Minibinder variants against Streptomyces EspC

The target is the excreted virulence factor EspC (type VII ESX diderm) from Streptomyces, possibly a single domain of it.

Target sequence: MTDPSTYPVRLAEDIASLIETLHEHLCQATRAEAGEILGTVLDPEDGVLSRLTDLLGTGSRFAQNQAHNGMLPPEVCLAMGRTVNELNSVGEDLAEPVDSFKKVAAQPSATHAFPPKPAASAMVVRRSR

Starting minibinder: DGNYYIKLDFLEEGVRKVNRELFREVRELIQEVSEAESLEEALEIVEEVVEIAKEVIKKHGKNLTLKITLFGADGKPARTVFVRAQ

This is the structural model for those sequences.
């Protein structure tokens, strides 16, 4: 059955597809690119993990409200809450690794292994004048 | 053993930084709840979480309310506490 509000569901599907695409990029990334990707994904302020944790935190509150009203089994509320606790704990464990990934990304442009590009590449280079 | 679980939910939205600080402060207590051998032990740990939560809430704004729910092995709430800075 099609949900009348299909945009939010498609948004969730698009996020999943984008994560898969990013995974493919990470699989083929150079050392510096991988550091940048992981540092971005895991950034505690703006990263994917932190935003997903926020989303599931809201989902957990919804699940608790519905379990209170008898609309969901209590086990669902438990699973959601436990998941959010674990994600928060993982986020704290990753604080130091995030710094390390950002350090790797910022290390000398040891682009010696970087393949040459035919022209102004899709890789945007910021020039200081 | 591992039959208890504590759930911590601020009632307000947009509290990610406060929530992270709370979890940092009570992370070990959350693990201790999951290892509690009795309801009485788990409830004692919940009281410790309440005290820390009061301090965190007071530090970041007195208009926040934290809902603490302790779940037992049956997946049902054994205790629910609302924490605010007074």
């Amino acid at each position: 059955m099609t949900d009348p509000s299909t945009y939010p569901v498609r948004l969730a599907e698009d996020i999943a597809s984008l994560i898969e695409t990013l995974h493919e990029h990470l699989c083929q990334a150079t050392r510096a690119e991988a550091g940048e990707i992981l540092g971005t994904v895991l950034d505690p302020e703006d990263g994917v993990l932190s935003r997903l944790t926020d989303l599931l935190g809201t989902g957990s509150r919804f699940a608790q409200n519905q379990a209170h009203n008898g609309m969901l089994p209590p086990e669902v509320c438990l699973a959601m809450g436990r998941t959010v606790n674990e994600l928060n704990s993982v986020g704290e464990d990753l604080a130091e690794p995030v710094d390390s990934f950002k350090k790797v990304a910022a290390q000398p442009s040891a682009t010696h292994a970087f393949p040459p590009k035919p022209a102004a590449s899709a890789m945007v280079v910021r020039r200081s004048r | 053993d591992g039959n208890y679980y504590i759930k911590l939910d601020f009632l307000e939205e947009g509290v990610r930084k406060v929530n992270r600080e709370l979890f940092r402060e009570v992370r070990e207590l959350i693990q201790e709840v999951s290892e509690a051998e009795s309801l009485e032990e788990a409830l004692e740990i919940v009281e410790e979480v309440v005290e820390i939560a009061k301090e965190v809430i007071k530090k970041h704004g007195k208009n926040l309310t934290l809902k603490i729910t302790l779940f037992g092995a049956d997946g049902k709430p054994a205790r629910t506490v609302f924490v605010r800075a007074q």

All structures and binding effects described here are computed, and none has been measured.

Variant 1. The binder's swaps are lysine 17 to asparagine, arginine 27 to glutamate and glycine 75 to phenylalanine. Lys17 has no steady partner, helical Arg27 hydrogen-bonds to target Ser89 and salt-bridges to Asp93, and loop residue Gly75 grazes target Pro74 and Leu78. The predicted effect is negative, and the starting sequence remains the working design. No reliable pose emerges. Glutamate facing target Asp93 could turn attraction into repulsion, though the swaps cannot be separated.

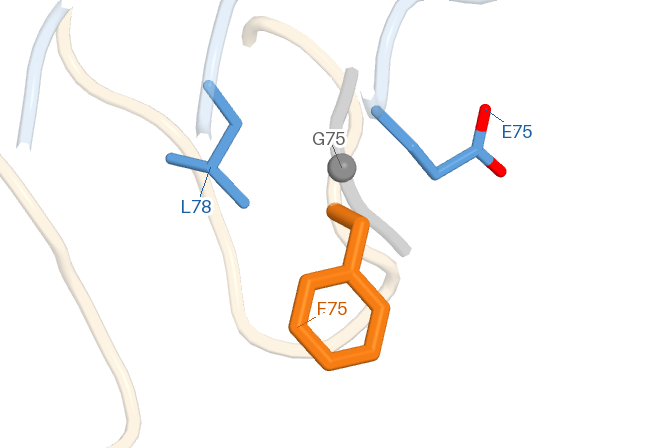
Glycine 75 to phenylalanine, laid onto the earlier pose near target Glu75 and Leu78, with the old side chain gray, the new one orange and target residues blue. Each close-up shows one of several predicted models, with close polar atoms joined by dashes; the text follows the consensus of the predictions, so the two can differ.

Variant 2. Aspartate 9 to alanine, arginine 20 to lysine and phenylalanine 23 to tyrosine come together. Asp9 rests against target Arg61, Arg20 lies on target Pro44 and pairs with Glu92, and Phe23 covers target Asn85 and Asn88. The set is computed to be unfavorable and is dropped. Its placement is uncertain, so contacts cannot identify the cause.

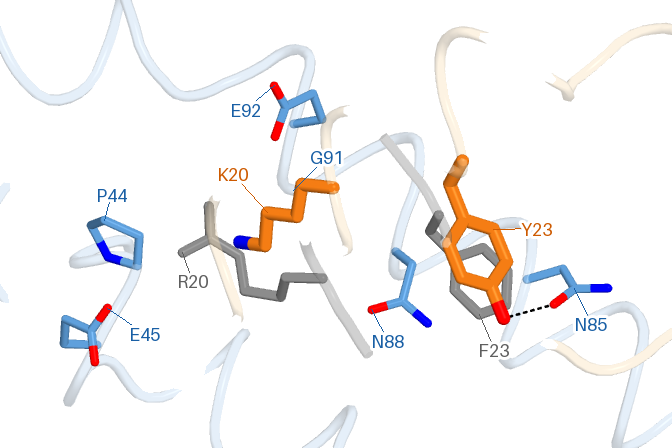
Arginine 20 to lysine and phenylalanine 23 to tyrosine, with target Pro44, Asn85, Asn88 and Glu92.

Variant 3. The only swap is isoleucine 6 to valine, in the first strand, where the binder's backbone hydrogen-bonds to target Asn85. It is predicted to be tolerated, without gain, and Ile6 stays. Valine keeps the bond, probably because a backbone contact depends little on side-chain length.

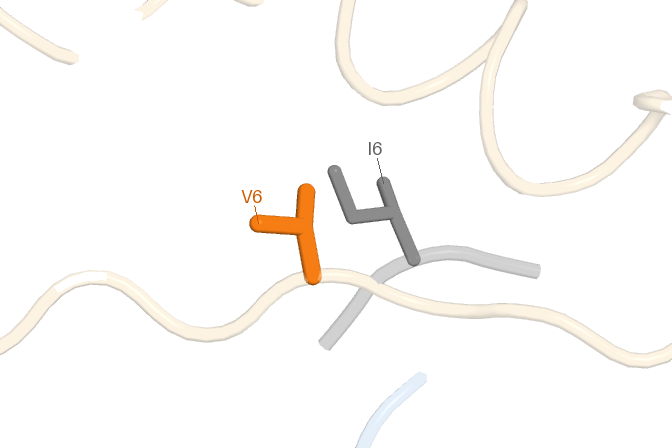
Isoleucine 6 to valine, with no target residue close enough to be drawn.

Variant 4. This combines arginine 16 to asparagine, lysine 17 to asparagine and threonine 69 to leucine. Arg16, in the first helix, lies against target Glu45, bonds to its backbone and salt-bridges to Asp54. Lys17 is unpartnered, while Thr69 hydrogen-bonds to target Gln64. The combination is predicted to be damaging and is set aside. The complex is not confidently placed. Short, neutral asparagine cannot replace the salt bridge, and leucine lacks threonine's hydroxyl; either loss may matter.

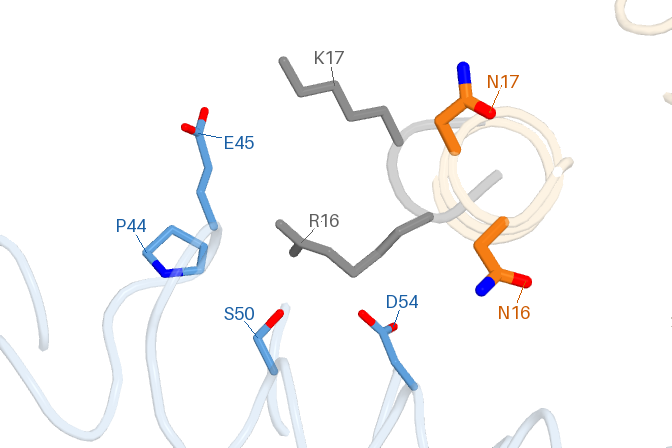
Arginine 16 and lysine 17 each to asparagine, with target Glu45, Ser50 and Asp54.

Variant 5. The swaps are glutamate 13 to tryptophan, arginine 16 to leucine and phenylalanine 71 to tryptophan. Glu13 makes no lasting contact, Arg16 engages target Glu45 and Asp54, and Phe71 sits against target Cys77. The predicted effect is negative, leaving the working design unchanged. There is no trustworthy pose. Leucine seems poorly suited to an acidic patch, but the bulky tryptophans could also contribute.

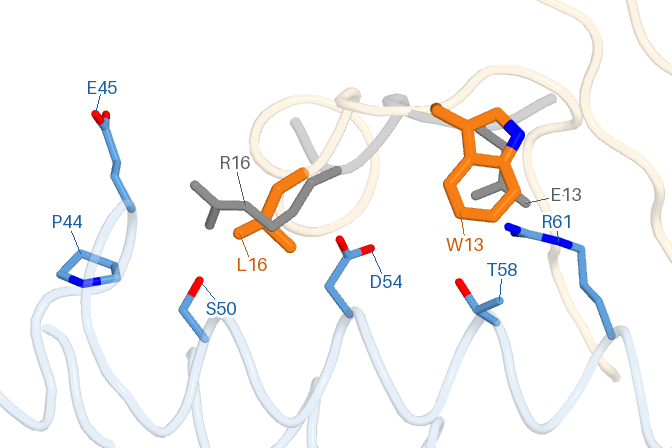
Arginine 16 to leucine and glutamate 13 to tryptophan, with target Glu45, Asp54, Thr58 and Arg61.

Variant 6. Aspartate 9 to valine joins arginine 24 to asparagine and arginine 27 to lysine. Asp9 touches target Arg61, and the two arginines pair with target Glu92 and Asp93, respectively. This variant is computed to be unfavorable and is not kept. Its pose is unresolved. Removing charge from positions 9 and 24 may weaken the match to the oppositely charged target residues.

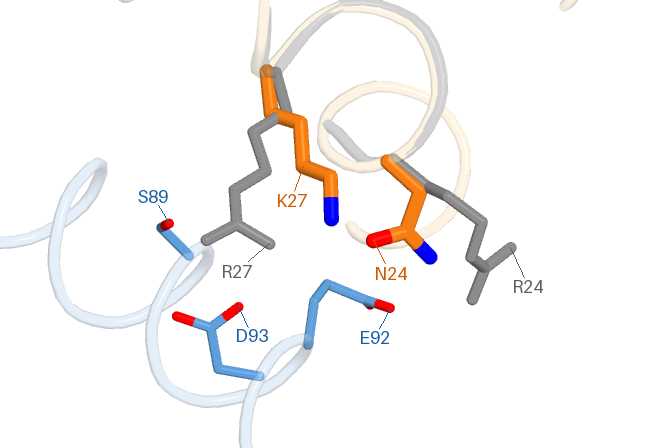
Arginine 27 to lysine and arginine 24 to asparagine, laid onto the earlier pose beside target Ser89, Glu92 and Asp93.

Variant 7. Here the swaps are phenylalanine 23 to tyrosine, serine 34 to aspartate and phenylalanine 71 to isoleucine. Phe23 covers target Asn85 and Asn88, Ser34 has no steady contact, and Phe71, in the second strand, meets target Cys77. The set is predicted to be strongly advantageous and becomes the working design. Tyr23 keeps the packing and adds a hydrogen bond to target Asn85. Asp34 lies against target Arg82, with a salt bridge and a backbone hydrogen bond, and Ile71 rests on target Gln64. Binder Tyr4 also gains a backbone bond to that arginine, while binder Arg27 loses its bond to target Ser89. The added polar contacts plausibly help, but no swap is isolated, and Tyr23 was also present in variant 2.

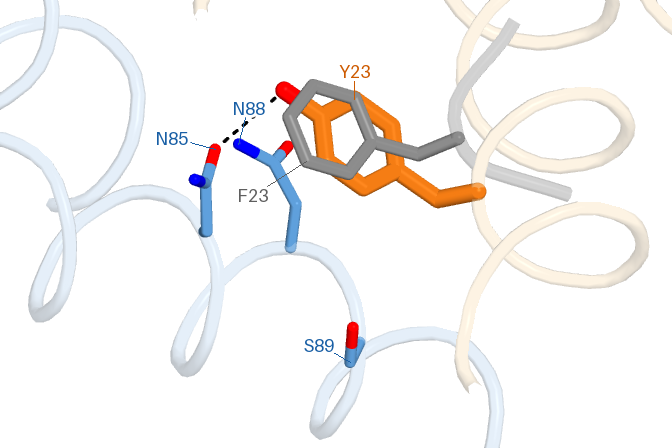
Phenylalanine 23 to tyrosine, with target Asn85, Asn88 and Ser89.

Variant 8. Glycine 75 to arginine is tested alone. This loop glycine now makes a backbone hydrogen bond to target Gln64. The swap is predicted to be damaging, so glycine stays. Arginine keeps that bond, spreads over target Ala67, Pro74, Cys77 and Leu78, and bonds to the Pro74 backbone. However, binder Tyr5 loses target Leu78, and binder Tyr23 loses target Asn85. A large side chain here may nudge the binder away from more useful contacts.

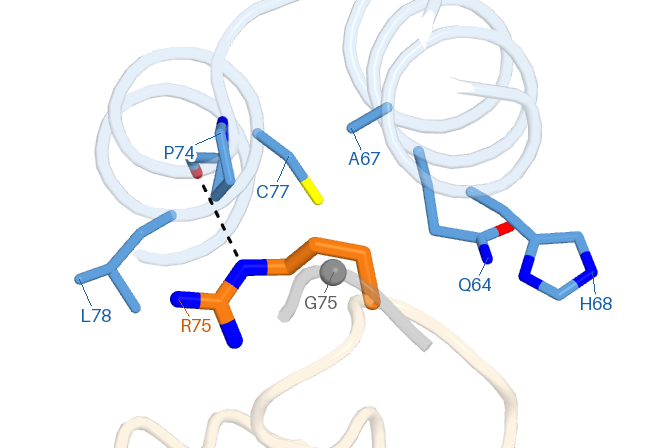
Glycine 75 to arginine, with target Gln64, Ala67, Pro74, Cys77 and Leu78.

Variant 9. The swaps are tyrosine 5 to phenylalanine, lysine 7 to arginine and lysine 17 to phenylalanine. Tyr5 lies on target Cys77, Leu78 and Gly81, Lys7 brushes target Arg61 and Gln64, and Lys17 grazes target Glu45. The predicted effect is positive, and all three enter the working design. Phe5 covers the same nonpolar patch, and Phe17 remains peripheral. Arg7 hydrogen-bonds to target Ser60 and Gln64, although it lies against the like-charged Arg61. Backbone bonds also appear from binder Gly2 to target Arg82 and from binder Asp74 to target His68. The new bonds may together explain the gain.

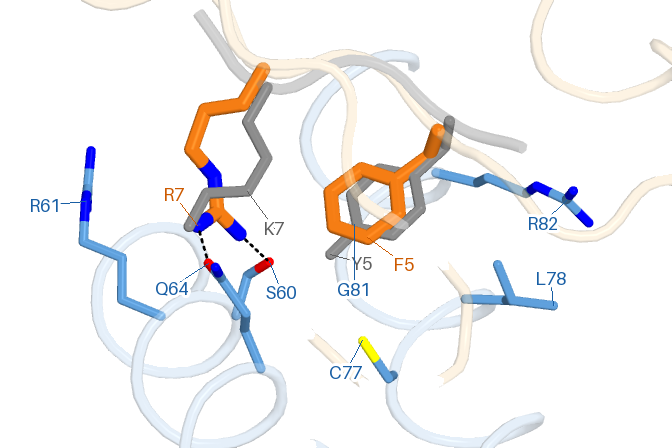
Tyrosine 5 to phenylalanine and lysine 7 to arginine, with target Ser60, Arg61, Gln64, Cys77, Leu78 and Gly81.

Variant 10. Phenylalanine 5 to tyrosine accompanies glutamate 21 to tyrosine and alanine 73 to valine. Phe5 covers target Cys77, Leu78 and Gly81, Glu21 skims target Glu92, and loop residue Ala73 sits on target Pro74 and Leu78. The computed effect is neutral, and the working design stands. Tyr5 and Tyr21 repeat the old contacts, while Val73 has no steady partner. Either ring appears to fit at position 5.

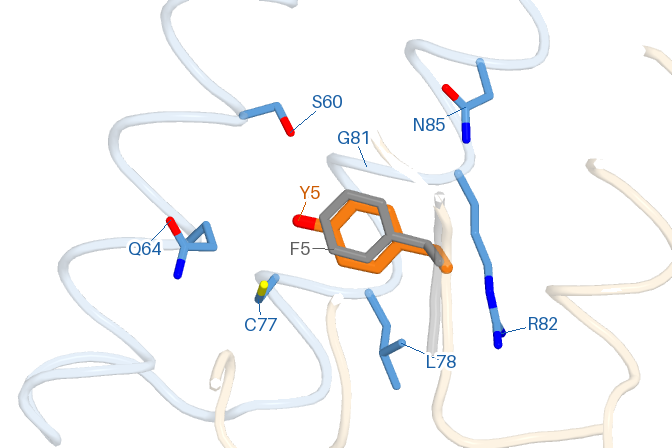
Phenylalanine 5 to tyrosine, with target Cys77, Leu78 and Gly81.

Variant 11. This variant carries tyrosine 4 to phenylalanine, asparagine 19 to aspartate and alanine 73 to glycine. Tyr4 bonds through its backbone to target Arg82, Asn19 grazes target Asn88, and Ala73 touches target Pro74 and Leu78. It is computed to be unfavorable and is discarded. Phe4 keeps the bond, Asp19 has no partner, and Gly73 only brushes target Pro74. Bonds from binder Arg7 to target Gln64 and from binder Asp74 to target His68 disappear. Glycine's flexibility may loosen the loop, although it is not tested alone.

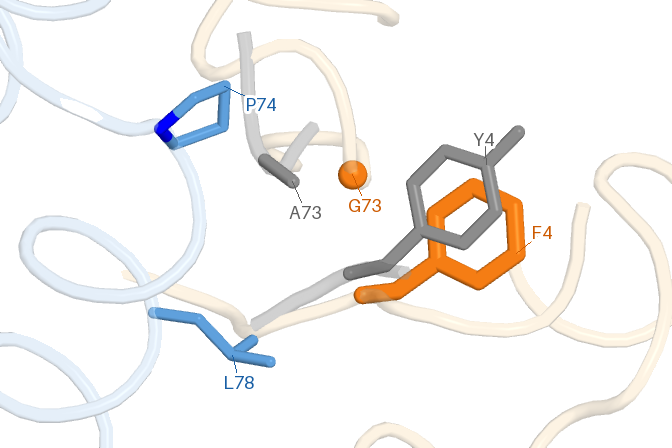
Tyrosine 4 to phenylalanine and alanine 73 to glycine, with target Pro74 and Leu78.

Variant 12. The swaps are arginine 20 to lysine, aspartate 34 to asparagine and alanine 73 to isoleucine. Arg20 touches target Pro44 and Glu92 and pairs with Glu45, Asp34 pairs with target Arg82, and Ala73 meets target Pro74 and Leu78. They are predicted to be tolerated, with no advantage, and are not adopted. Lys20 retains only target Pro44, Asn34 keeps its packing and backbone bond without the salt bridge, and Ile73 packs where alanine did. Neither lost salt bridge seems essential, unless isoleucine compensates.

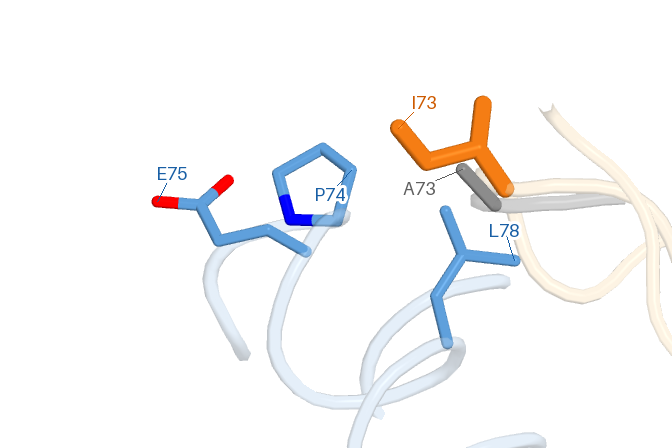
Alanine 73 to isoleucine, with target Pro74, Glu75 and Leu78.

Variant 13. Isoleucine 6 to tyrosine is paired with arginine 16 to tryptophan. Ile6 has its backbone bond to target Asn85, while Arg16 lies on target Glu45, bonds to Ser50 and salt-bridges to Asp54. The pair is predicted to be severely damaging and is dropped. No dependable pose remains. As in variants 4 and 5, position 16 loses its charge, which is a likely cause, though the larger residue at position 6 may share responsibility.

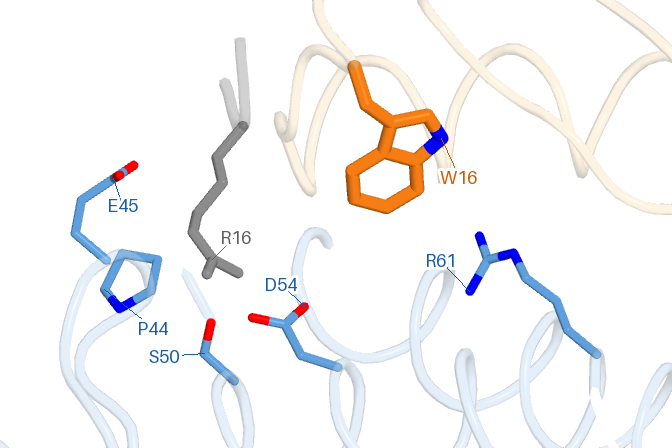
Arginine 16 to tryptophan, laid onto the earlier pose beside target Glu45, Ser50 and Asp54.

Variant 14. The single swap is arginine 16 to lysine, at the site contacting target Glu45, Ser50 and Asp54. It is computed to be favorable, and Lys16 joins the working design. Lysine preserves all those contacts and adds a hydrogen bond to the target Glu45 backbone. Its compact charged tip probably fits among these oxygen atoms better than arginine's broad, flat one.

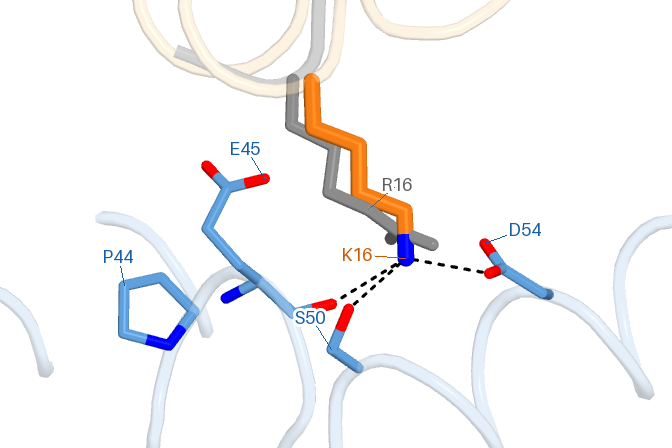
Arginine 16 to lysine, with target Pro44, Glu45, Ser50 and Asp54.

Variant 15. The swaps are glycine 2 to asparagine, phenylalanine 5 to tyrosine and histidine 60 to glutamine. Gly2 makes a backbone bond to target Arg82, Phe5 covers target Cys77, Leu78 and Gly81, and His60, in the second helix, has no steady contact. The predicted effect is negative, so none is retained. Asn2 loses the bond, Tyr5 packs as before, and Gln60 stays unpartnered. Binder Ala73 also leaves target Leu78, and binder Asp74 loses its bond to target His68, suggesting a shifted loop.

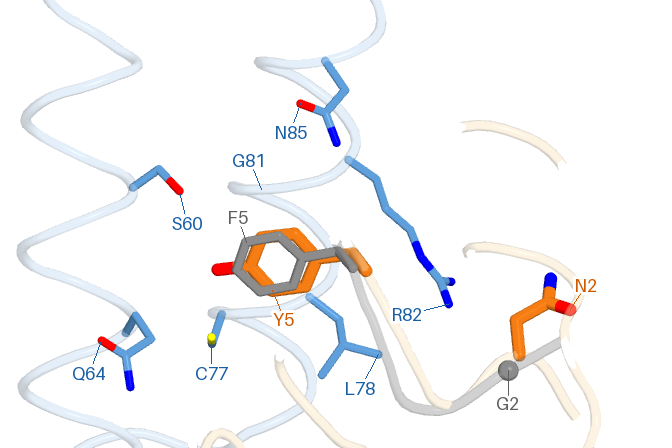
Phenylalanine 5 to tyrosine and glycine 2 to asparagine, with target Cys77, Leu78, Gly81 and Arg82.

Variant 16. Glycine 2 to asparagine and phenylalanine 5 to tyrosine now come with lysine 76 to arginine. Gly2 bonds to target Arg82, Phe5 covers the patch around target Leu78, and loop residue Lys76 rests on target His68. This set is predicted to be damaging and is left behind. Asn2 has no steady partner, Tyr5 keeps its packing, and Arg76 only skims target Gln64 and His68. Binder Ala73 and Asp74 lose the same contacts as in variant 15, so the shared swaps may be disturbing the loop.

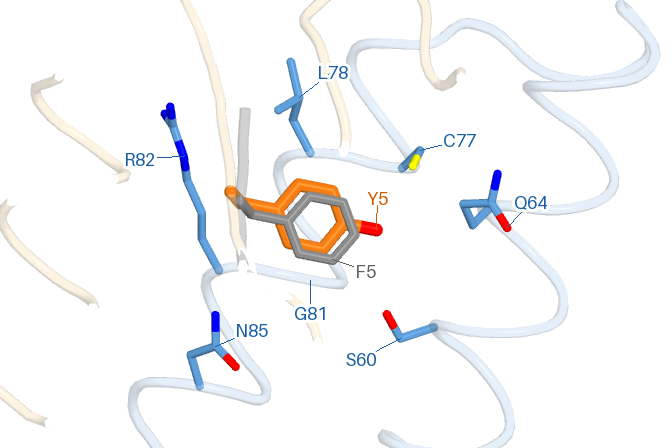
Phenylalanine 5 to tyrosine, with target Gln64, Cys77, Leu78 and Gly81.

Variant 17. Glycine 2 to asparagine is combined with valine 46 to alanine. Gly2 bonds to target Arg82, and Val46, in the second helix, has no steady contact. The predicted effect is negligible, and the working design is unchanged. Neither new residue holds the target, so the Gly2 bond looks dispensable. Since Tyr5 was also tolerated in variant 10, variants 15 and 16 may reflect the swaps acting in combination.

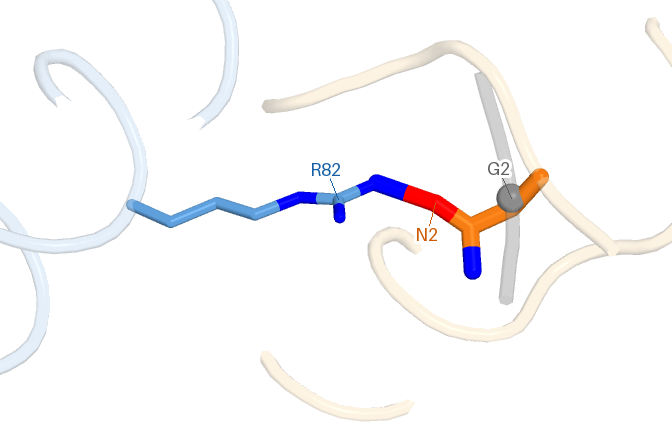
Glycine 2 to asparagine, with target Arg82.

Variant 18. The swaps are arginine 7 to glutamine and lysine 76 to arginine. Arg7 hydrogen-bonds to target Ser60 and Gln64 while lying against Arg61, and Lys76 rests on target His68. The pair is predicted to be advantageous and becomes the working design. Gln7 bonds only to target Gln64, and Arg76 both touches and hydrogen-bonds to target His68. Binder Phe5 gains contact with target Gln64, while binder Gly75 loses its bond there. Relief of repulsion from target Arg61 and the new His68 bond may both help. Neither swap is isolated, and Arg76 formed no such bond in variant 16.

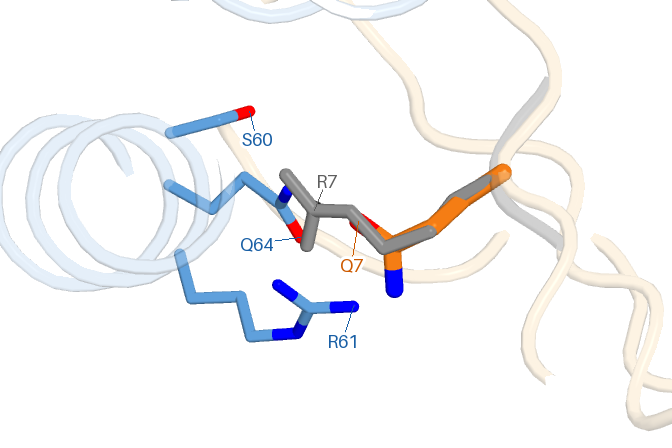
Arginine 7 to glutamine, with target Ser60, Arg61 and Gln64.

Variant 18 is the best design overall, computed to be far more favorable than the start and to have a confidently placed interface. It carries Phe5, Gln7, Lys16, Phe17, Tyr23, Asp34, Ile71 and Arg76.

Final sequence: DGNYFIQLDFLEEGVKFVNRELYREVRELIQEVDEAESLEEALEIVEEVVEIAKEVIKKHGKNLTLKITLIGADGRPARTVFVRAQ

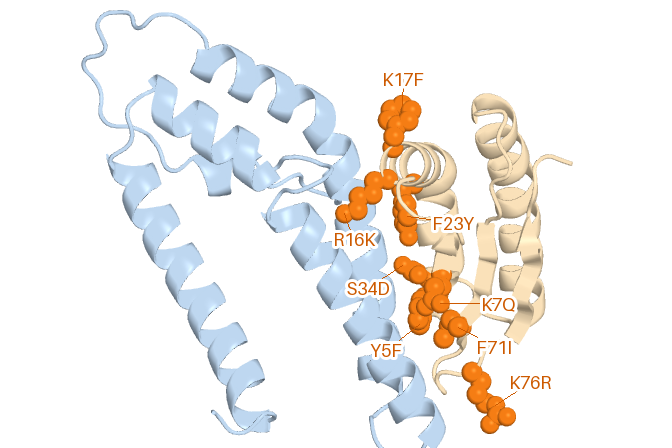
The final complex, with the target pale blue, the binder pale orange and side chains that differ from the start as orange spheres.

The predictions favor a binder whose first helix presents positive charges to the target's acidic residues. The clearest preference is lysine at position 16, among target Glu45, Ser50 and Asp54. Binder Arg20, Arg24 and Arg27 extend the pattern across target Glu45, Glu92 and Asp93, though position 20 can accept lysine. On the same helix, Tyr23 offers target Asn85 both a ring and a hydrogen bond, and aspartate or asparagine at position 34 meets target Arg82.

On the first strand, the models favor an aromatic ring at position 5, preferably phenylalanine, over target Cys77, Leu78 and Gly81. Binder positions 4 and 6 supply backbone bonds to target Arg82 and Asn85, neutral Gln7 bonds to target Gln64, and Asp9 pairs with target Arg61. Further along the binder, Ile71 rests on target Gln64, an aliphatic side chain at position 73 can touch target Leu78, and the Asp74 backbone and Arg76 hold target His68.

The predictions disfavor a bulky replacement for binder Gly75, even one that adds contacts. With less certainty, because these swaps came in groups, they also argue against uncharged residues at position 16, removing the charge at 9 or 24, reversing it at 27, and glycine at 73.